User: The target is subunit IIB of a PTS sugar transporter from Anaerococcus: MAEVVLTRIDDRLLHGQVSKKWLNEVKANTIIVADDKIAEDSEKIKILNVATPIGVKSYFLSIADAIDKLKHLEEDIRAILLVENTKSALEIIDKGLNIDKINLGNQRRRIDTKEITQSIYLKDEEIKDLEKIEEKGIKVMILTLPEDKLIKVSDIN
The starting design is a 64-residue minibinder: DEEEIFEEIEELLMERENRKALLKLSDKQIYALKVAYNNVDEEKFIELLEKYREEVEEKEEKEQ

In silico complex, binder last:
């Protein structure tokens, strides 16, 4: 079974220097995008594949297939698991992903969102989803880049 | 700014004709685009993407 060294919520999934910095920080060699819609979207998969850093293997799978993939990858594989939003994070956790922490890294401004940082805007429903994740014993870490100040869900007013 | 360049490349890739062309590129062509993306070389990325899209369009016209 592969080691999940980072589980991250990011609405852009793979992008720019953010992906490179996190891969270096956690020493990952593999990226798994768990998303039911993207798994069936060959055009989006090609775009995300172009954005995958050189020397890194990327997979674009349904939520269920991502859990299966982790079980069948070699033990020496160090994986970053990416989900688009808090709802997908709850779903993959409920389907049996065993993790002790999760990173909320990027969520764009939308109607009825509260600014947490320049890169992170959350709806009340999403904050409640993060609270549910914490109730399951999973530490939520809100930061976009490894060097950013960590924000806890309890710090949100 | 590098993040602006990444955002512009991502927007370019989202255009319908570019999305369709990407599906038809060889692994070698995809790798060349990845290298340009990773080097933040917007001019090279655009040059390669347009070249490869034209090659795909020419091949499809010949096969019709």
């Amino acid at each position: 079974m592969a080691e999940v060294v980072l589980t991250r919520i990011d609405d852009r999934l793979l992008h720019g220097q953010v992906s490179k910095k996190w891969l270096n920080e956690v020493k990952a060699n593999t990226i798994i995008v768990a998303d039911d819609k993207i798994a069936e979207d060959s055009e989006k998969i090609k775009i995300l594949n172009v954005a995958t850093p050189i020397g890194v293997k990327s997979y674009f799978l349904s939520i269920a297939d991502a859990i299966d993939k982790l079980k069948h990858l070699e033990e020496d594989i160090r994986a970053i698991l990416l989900v688009e939003n808090t709802k997908s994070a709850l779903e993959i956790i409920d389907k049996g992903l065993n993790i002790d922490k999760i990173n909320l890294g990027n969520q764009r401004r939308r109607i009825d969102t509260k600014e947490i940082t320049q890169s992170i805007y959350l709806k009340d429903e999403e904050i409640k989803d993060l609270e549910k994740i914490e109730e399951k014993g999973i530490k939520v870490m809100i930061l976009t880049l490894p060097e950013d100040k960590l924000i806890k869900v309890s710090d949100i007013n | 700014d590098e993040e602006e360049i990444f955002e512009e490349i991502e927007e370019l890739l989202m255009e319908r004709e570019n999305r369709k062309a990407l599906l038809k590129l060889s692994d070698k062509q995809i790798y060349a685009l990845k290298v340009a993306y990773n080097n933040v070389d917007e001019e090279k990325f655009i040059e390669l993407l347009e070249k490869y899209r034209e090659e795909v369009e020419e091949k499809e016209e010949k096969e019709q």
Where does it sit?

Expert: It lies across the target's R12–K20 region and its D41–I54 stretch, both a mix of helix and loop. All structures and outcomes here are computed predictions, not measurements. Each design is built on and compared with the reference, the best design so far.

User: How do E2Y, E3K and L23F fare? In helix 1, E2 hydrogen-bonds to target Q17 and E3 only grazes that area. In helix 2, L23 rests against target S42 and E43.

Expert: The modelled interface deteriorates sharply. Y2 finds no lasting partner, K3 hydrogen-bonds to target S119, and F23 keeps the leucine's neighbours. Binder R19 stops packing against target E43, possibly disturbed by the larger ring, but no mutation is isolated.

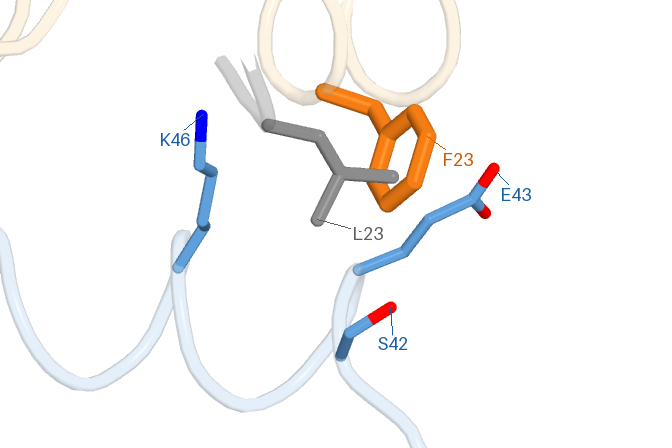
L23F beside target S42, E43 and K46, with the old side chain gray, the new one orange and target residues blue. Each close-up shows one of several predicted models, with close polar atoms joined by dashes; a bond that most other predictions lack is treated as absent in the text.

User: What about R19M, L22K and Y37R? In helix 2, R19 salt-bridges to target E43 and touches I47, while L22 contacts target K46 and I47. Y37, in helix 3, hydrogen-bonds to the target's G16 backbone and covers V50 and A51.

Expert: There is a large deterioration, and the binder cannot be placed reliably. Removing a salt bridge while putting charges against nonpolar surface is a plausible cause.

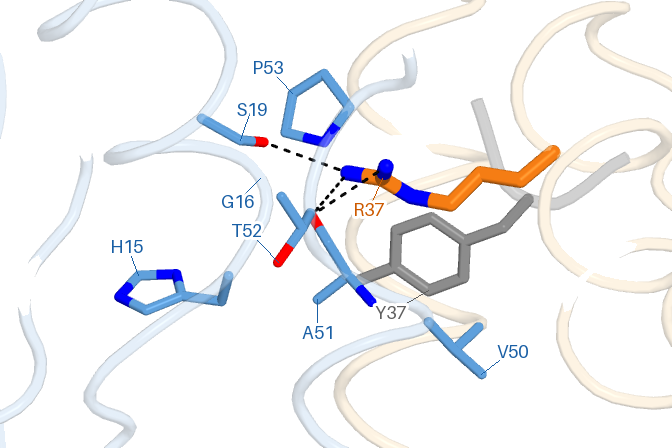
Y37R near target G16, V50 and A51.

User: And E3Y, L22A and Y37D? These alter the marginal E3, L22 on target K46 and I47, and Y37 on target G16, V50 and A51.

Expert: Again the modelled interface deteriorates badly, leaving the binder's position uncertain. Alanine and aspartate are probably too short to cover the same nonpolar surface.

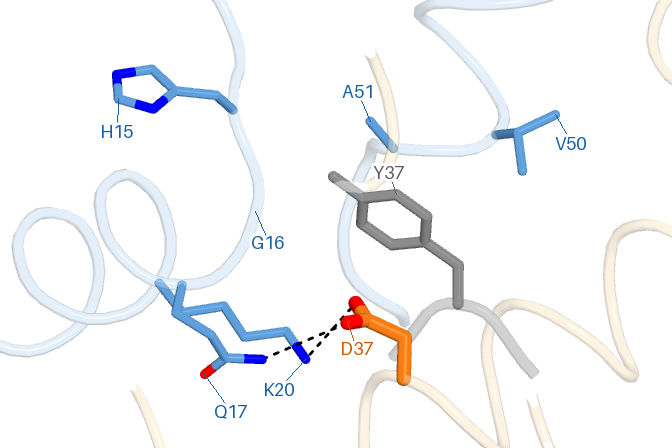
Y37D near target G16, V50 and A51.

User: Take E2D, F6L and M14Y, all in helix 1. E2 bonds to target Q17, F6 lies on target G16, and M14 brushes target K44 and I47.

Expert: The modelled interface improves, making this the reference. Y14 settles against target K44 and I47, L6 meets target K20, and D2 has no stable contact. Binder E3 takes over the bond to Q17 and E10 gains one to the G16 backbone, though K34 loses its backbone bonds to the target. Fuller packing at position 14 may help, but the credit cannot be divided.

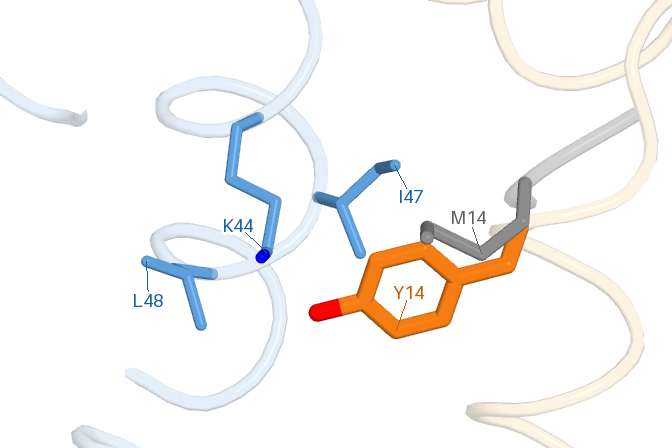
M14Y beside target K44, I47 and L48.

User: What do E10F, L13K and Y37F do? In helix 1, E10 salt-bridges to target R12 and contacts H15 and G16, while L13 touches target I47 and V50. Y37 donates its bond to target G16.

Expert: They bring a steep deterioration, with no dependable placement. Phenylalanine cannot make either residue's polar bonds, and lysine likely suits the I47–V50 patch poorly.

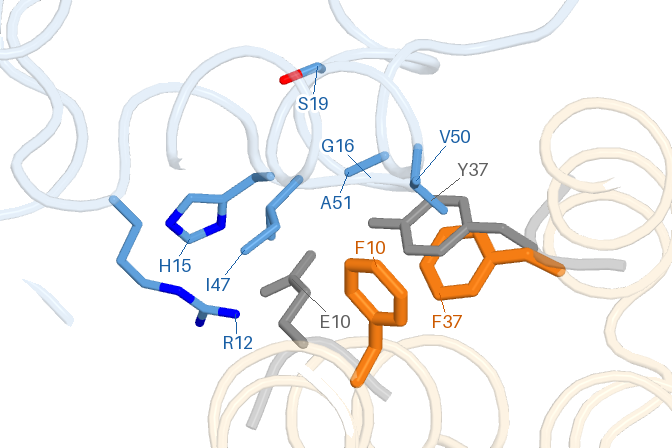
Y37F and E10F near target R12, G16, I47 and V50.

User: How about R19Y alone? R19 pairs with target E43 and leans on I47.

Expert: The modelled interface deteriorates. Y19 still reaches I47, but the salt bridge is gone, and binder L13 loses its own I47 contact. New contacts with target K21 and K46 do not compensate, suggesting that the positive charge facing E43 matters.

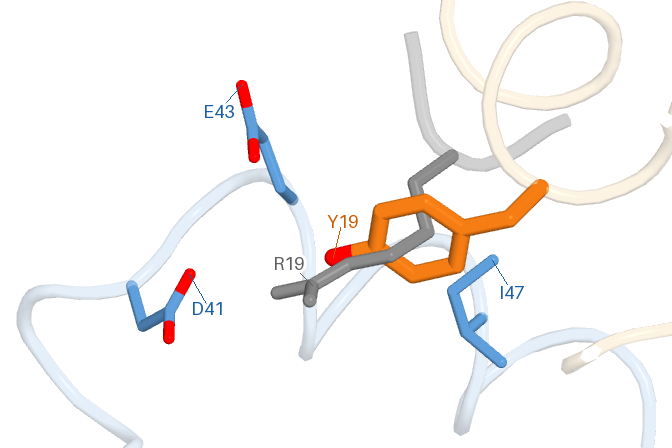
R19Y beside target D41, E43 and I47.

User: And Y14E alone? Y14 lies against target K44 and I47.

Expert: This improves the modelled interface and becomes the reference. E14 forms a salt bridge with K44 while still touching I47, so matching the lysine's charge seems more useful than an aromatic ring. Binder R19 also gains a bridge to target D41, and L6 shifts from target K20 to G16.

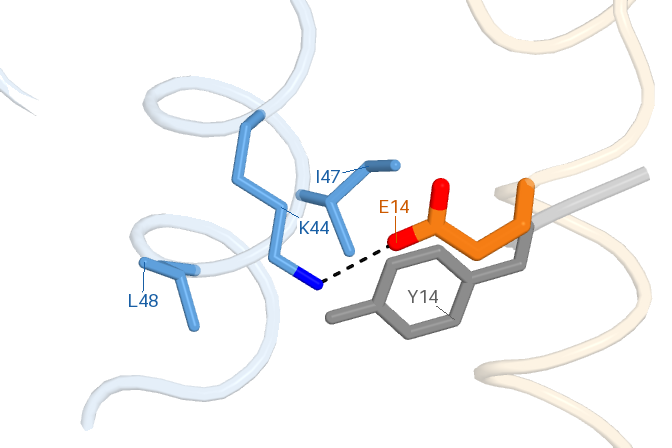
Y14E beside target K44, I47 and L48.

User: Consider L6F, E10F and R19E. L6 touches target G16, E10 pairs with target R12, and R19 with target D41 and E43.

Expert: The deterioration is large. F6 contacts target G16 and Q17, and F10 lies against R12 and I47. The salt bridges at positions 10 and 19 vanish, and E19 sits close to the equally negative E43, which probably repels it.

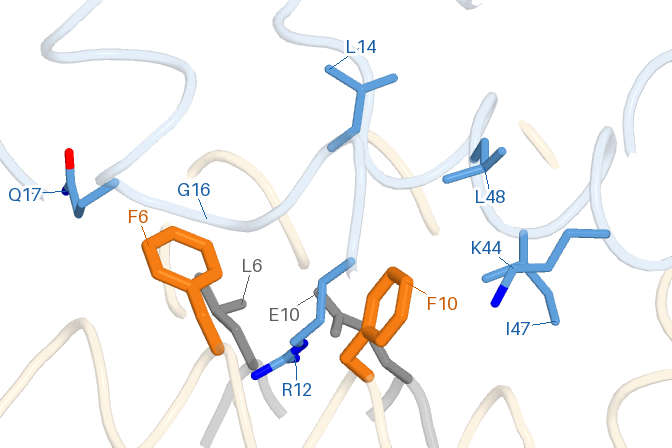
E10F and L6F near target R12, G16, Q17 and I47.

User: What of E3Q, R19N and N38A? E3 contacts target G16 and Q17, and R19 bridges to target D41 and E43. N38, in helix 3, bonds to the target's T52 and I54 backbone and touches P53.

Expert: Here the modelled interface deteriorates. Q3 bonds to the G16 and Q17 backbone, N19 touches only target I47, and A38 makes just a backbone bond to target K20. Losing the arginine's charge may again hurt, as may the shorter side chain at 38.

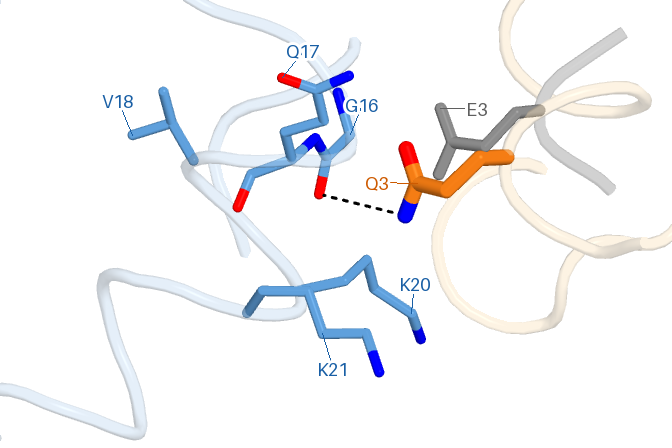
E3Q near target G16, Q17 and K20.

User: How does L6Y do by itself? L6 rests on target G16.

Expert: It makes the modelled interface deteriorate. Y6 touches target G16 and Q17 and hydrogen-bonds to K20, so the contacts do not explain the result. Extra contacts need not mean a better design.

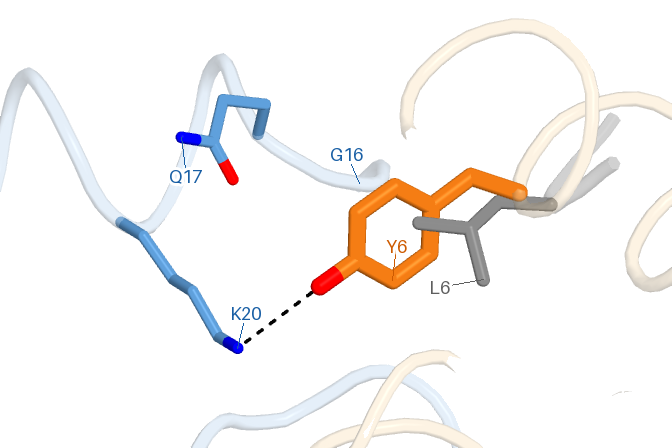
L6Y beside target G16, Q17 and K20.

User: What happens with E7W, L23T and K34N? E7, in helix 1, skims target R12, and L23 meets target S42 and E43. K34, in helix 3, lies along target V50, T52 and I54.

Expert: A marked deterioration follows. W7 rests on R12, T23 touches E43 and makes a backbone bond to target K46, and N34 bonds to the V50 and T52 backbone. The smaller residues at 23 and 34 give up packing, which these hydrogen bonds may not repay.

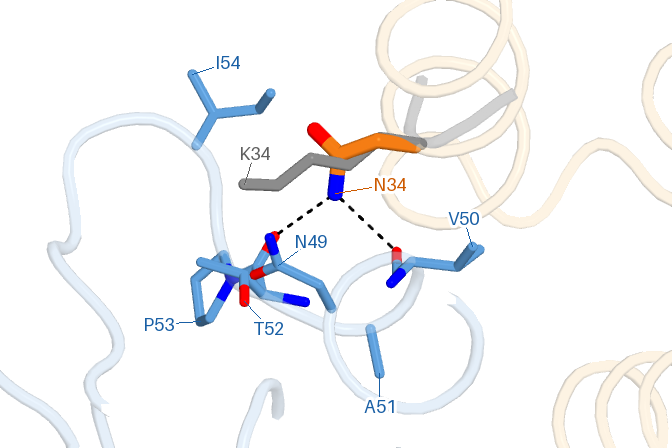
K34N near target V50, T52 and I54.

User: And L22A, L23I and Y31M? L22 covers target K46 and I47, L23 target S42 and E43, and Y31, in helix 3, target I54.

Expert: The modelled interface deteriorates greatly. I23 keeps its neighbours, but A22 hardly reaches the target and M31 makes no consistent contact. Binder K34 also leaves I54. Lost nonpolar cover around I47 and I54 is the likely reason.

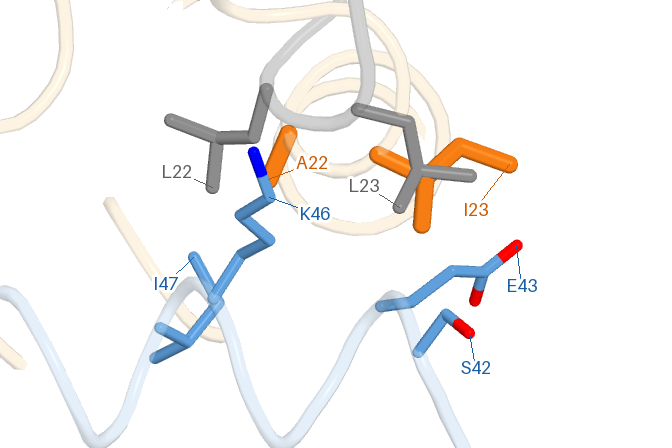
L23I and L22A beside target S42, E43, K46 and I47.

User: What about L6T, E14L and V35M? L6 touches target G16, E14 pairs with target K44 and touches I47, and V35, in helix 3, grazes target I54.

Expert: Together they cause a severe deterioration. T6 contacts target K20 and M35 reaches I54, but L14 holds no partner and binder L13 slips off I47. Losing the K44 bridge probably contributes, consistent with the gain from Y14E.

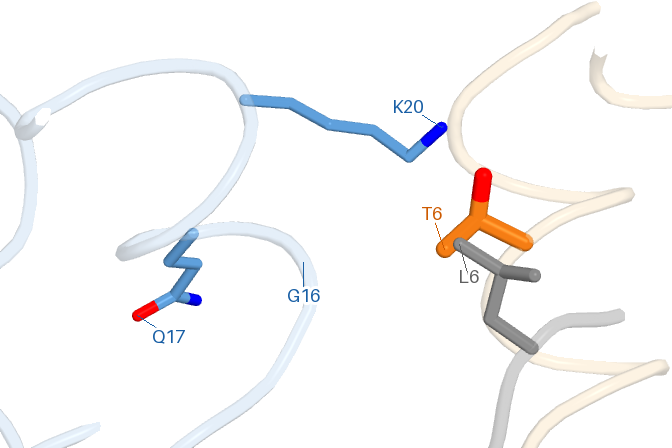
L6T near target G16, Q17 and K20.

User: Take L13H, L22T and F45G. L13 touches target I47 and V50, L22 target K46 and I47, and F45, in helix 4, target V50.

Expert: The modelled interface deteriorates heavily, and no trustworthy arrangement emerges. All three mutations strip hydrophobic bulk from around I47 and V50, and glycine may also loosen the binder's helix.

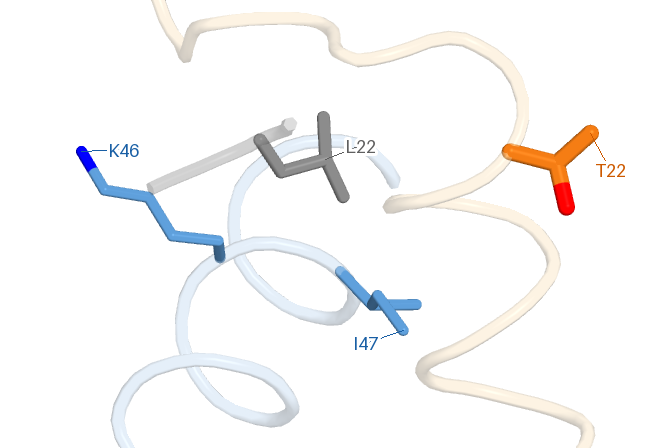
L22T beside target K46 and I47, with the variant superimposed on the reference's pose.

User: How do E10W, L13W and N38M fare? E10 pairs with target R12, L13 contacts target I47 and V50, and N38 meets target T52, P53 and I54.

Expert: The result is a major deterioration, with the binder's placement unresolved. Two tryptophans a helical turn apart may crowd the surface near I47, though the mutations cannot be judged separately.

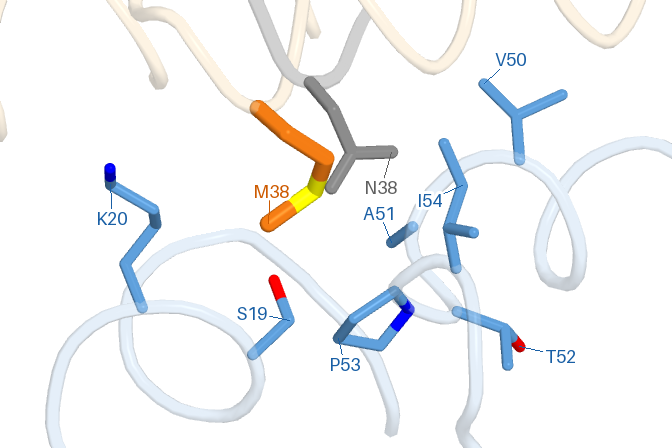
N38M near target K20, T52, P53 and I54.

User: And E10M, K34Q and N38M? E10 pairs with target R12, K34 lies along target V50, T52 and I54, and N38 bonds to the target's T52 and I54 backbone.

Expert: The modelled interface improves, and this design becomes the reference. M10 lies against target I47 and L48, while Q34 bonds to the target's N49 backbone and touches V50. M38 contacts target K20 and P53, with a backbone bond to K20, and binder V35 now reaches I54. Flexible nonpolar side chains may repay the lost polar bonds. No mutation earns the credit alone, but E10's salt bridge is evidently dispensable here.

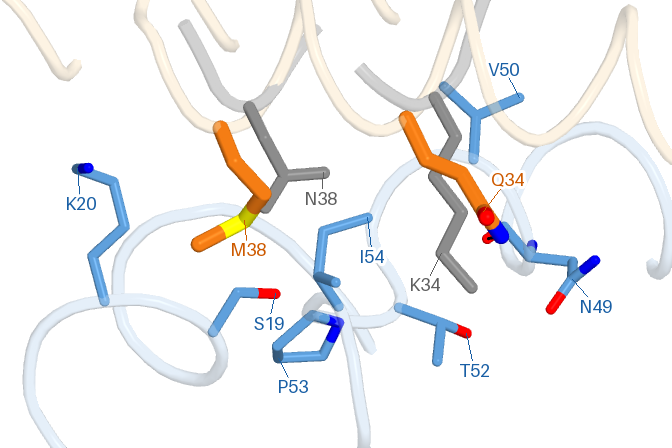
N38M and K34Q near target K20, N49, V50 and P53.

User: What do Y31M, Q34H and Y37N do? Y31 rests on target I54, Q34 contacts target N49 and V50, and Y37 spans target G16, V50 and A51.

Expert: They make the modelled interface deteriorate drastically, and the binder has no credible placement. Removing both tyrosines probably takes too much of helix 3's contact surface.

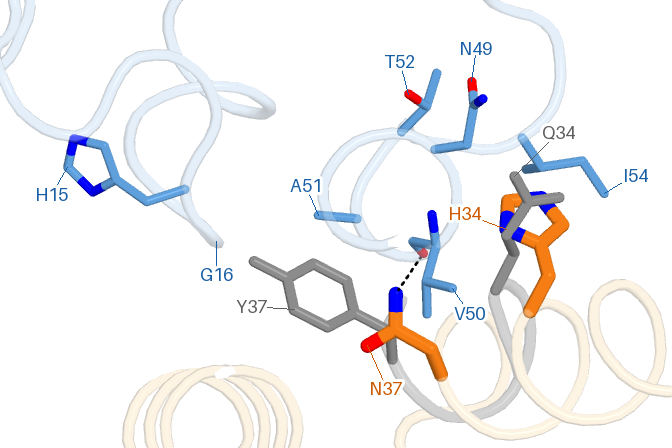
Q34H and Y37N near target G16, N49, V50 and A51.

User: Which design is best overall?

Expert: The one carrying E2D, F6L, E10M, M14E, K34Q and N38M: DDEEILEEIMELLEERENRKALLKLSDKQIYALQVAYMNVDEEKFIELLEKYREEVEEKEEKEQ
Its modelled interface is greatly improved over the start and is predicted with confidence.

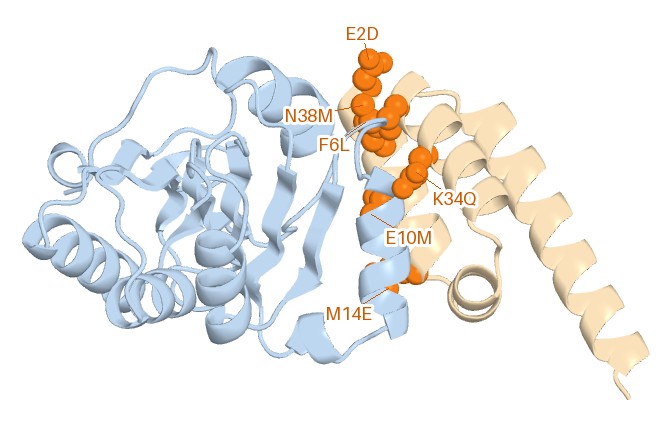
The final complex, with the target pale blue, the binder pale orange and side chains that differ from the start as orange spheres.

User: So what does this target want from a binder?

Expert: The predictions favor nonpolar cover over target I47, L48 and V50, supplied by binder M10, L13, L22 and F45. Binder L23 rests on target S42 and E43, Y31 and V35 on I54, and M38 on K20 and P53, while Q34 bonds to the N49 backbone. Tyrosine at 37 combines cover of V50 and A51 with a bond to the G16 backbone. Every design replacing it loses a reliable placement, although always alongside other mutations.

Around this core they favor complementary charges: binder E14 facing target K44 and R19 facing E43, both supported by single mutations. Binder E7 also pairs with target R12.

They disfavor losing the positive charge at 19 and putting tyrosine in place of L6. On the weaker evidence of combined mutations, they also disfavor large aromatics at 10, polar or oversized residues at 13, small or charged ones at 22, and methionine at 31.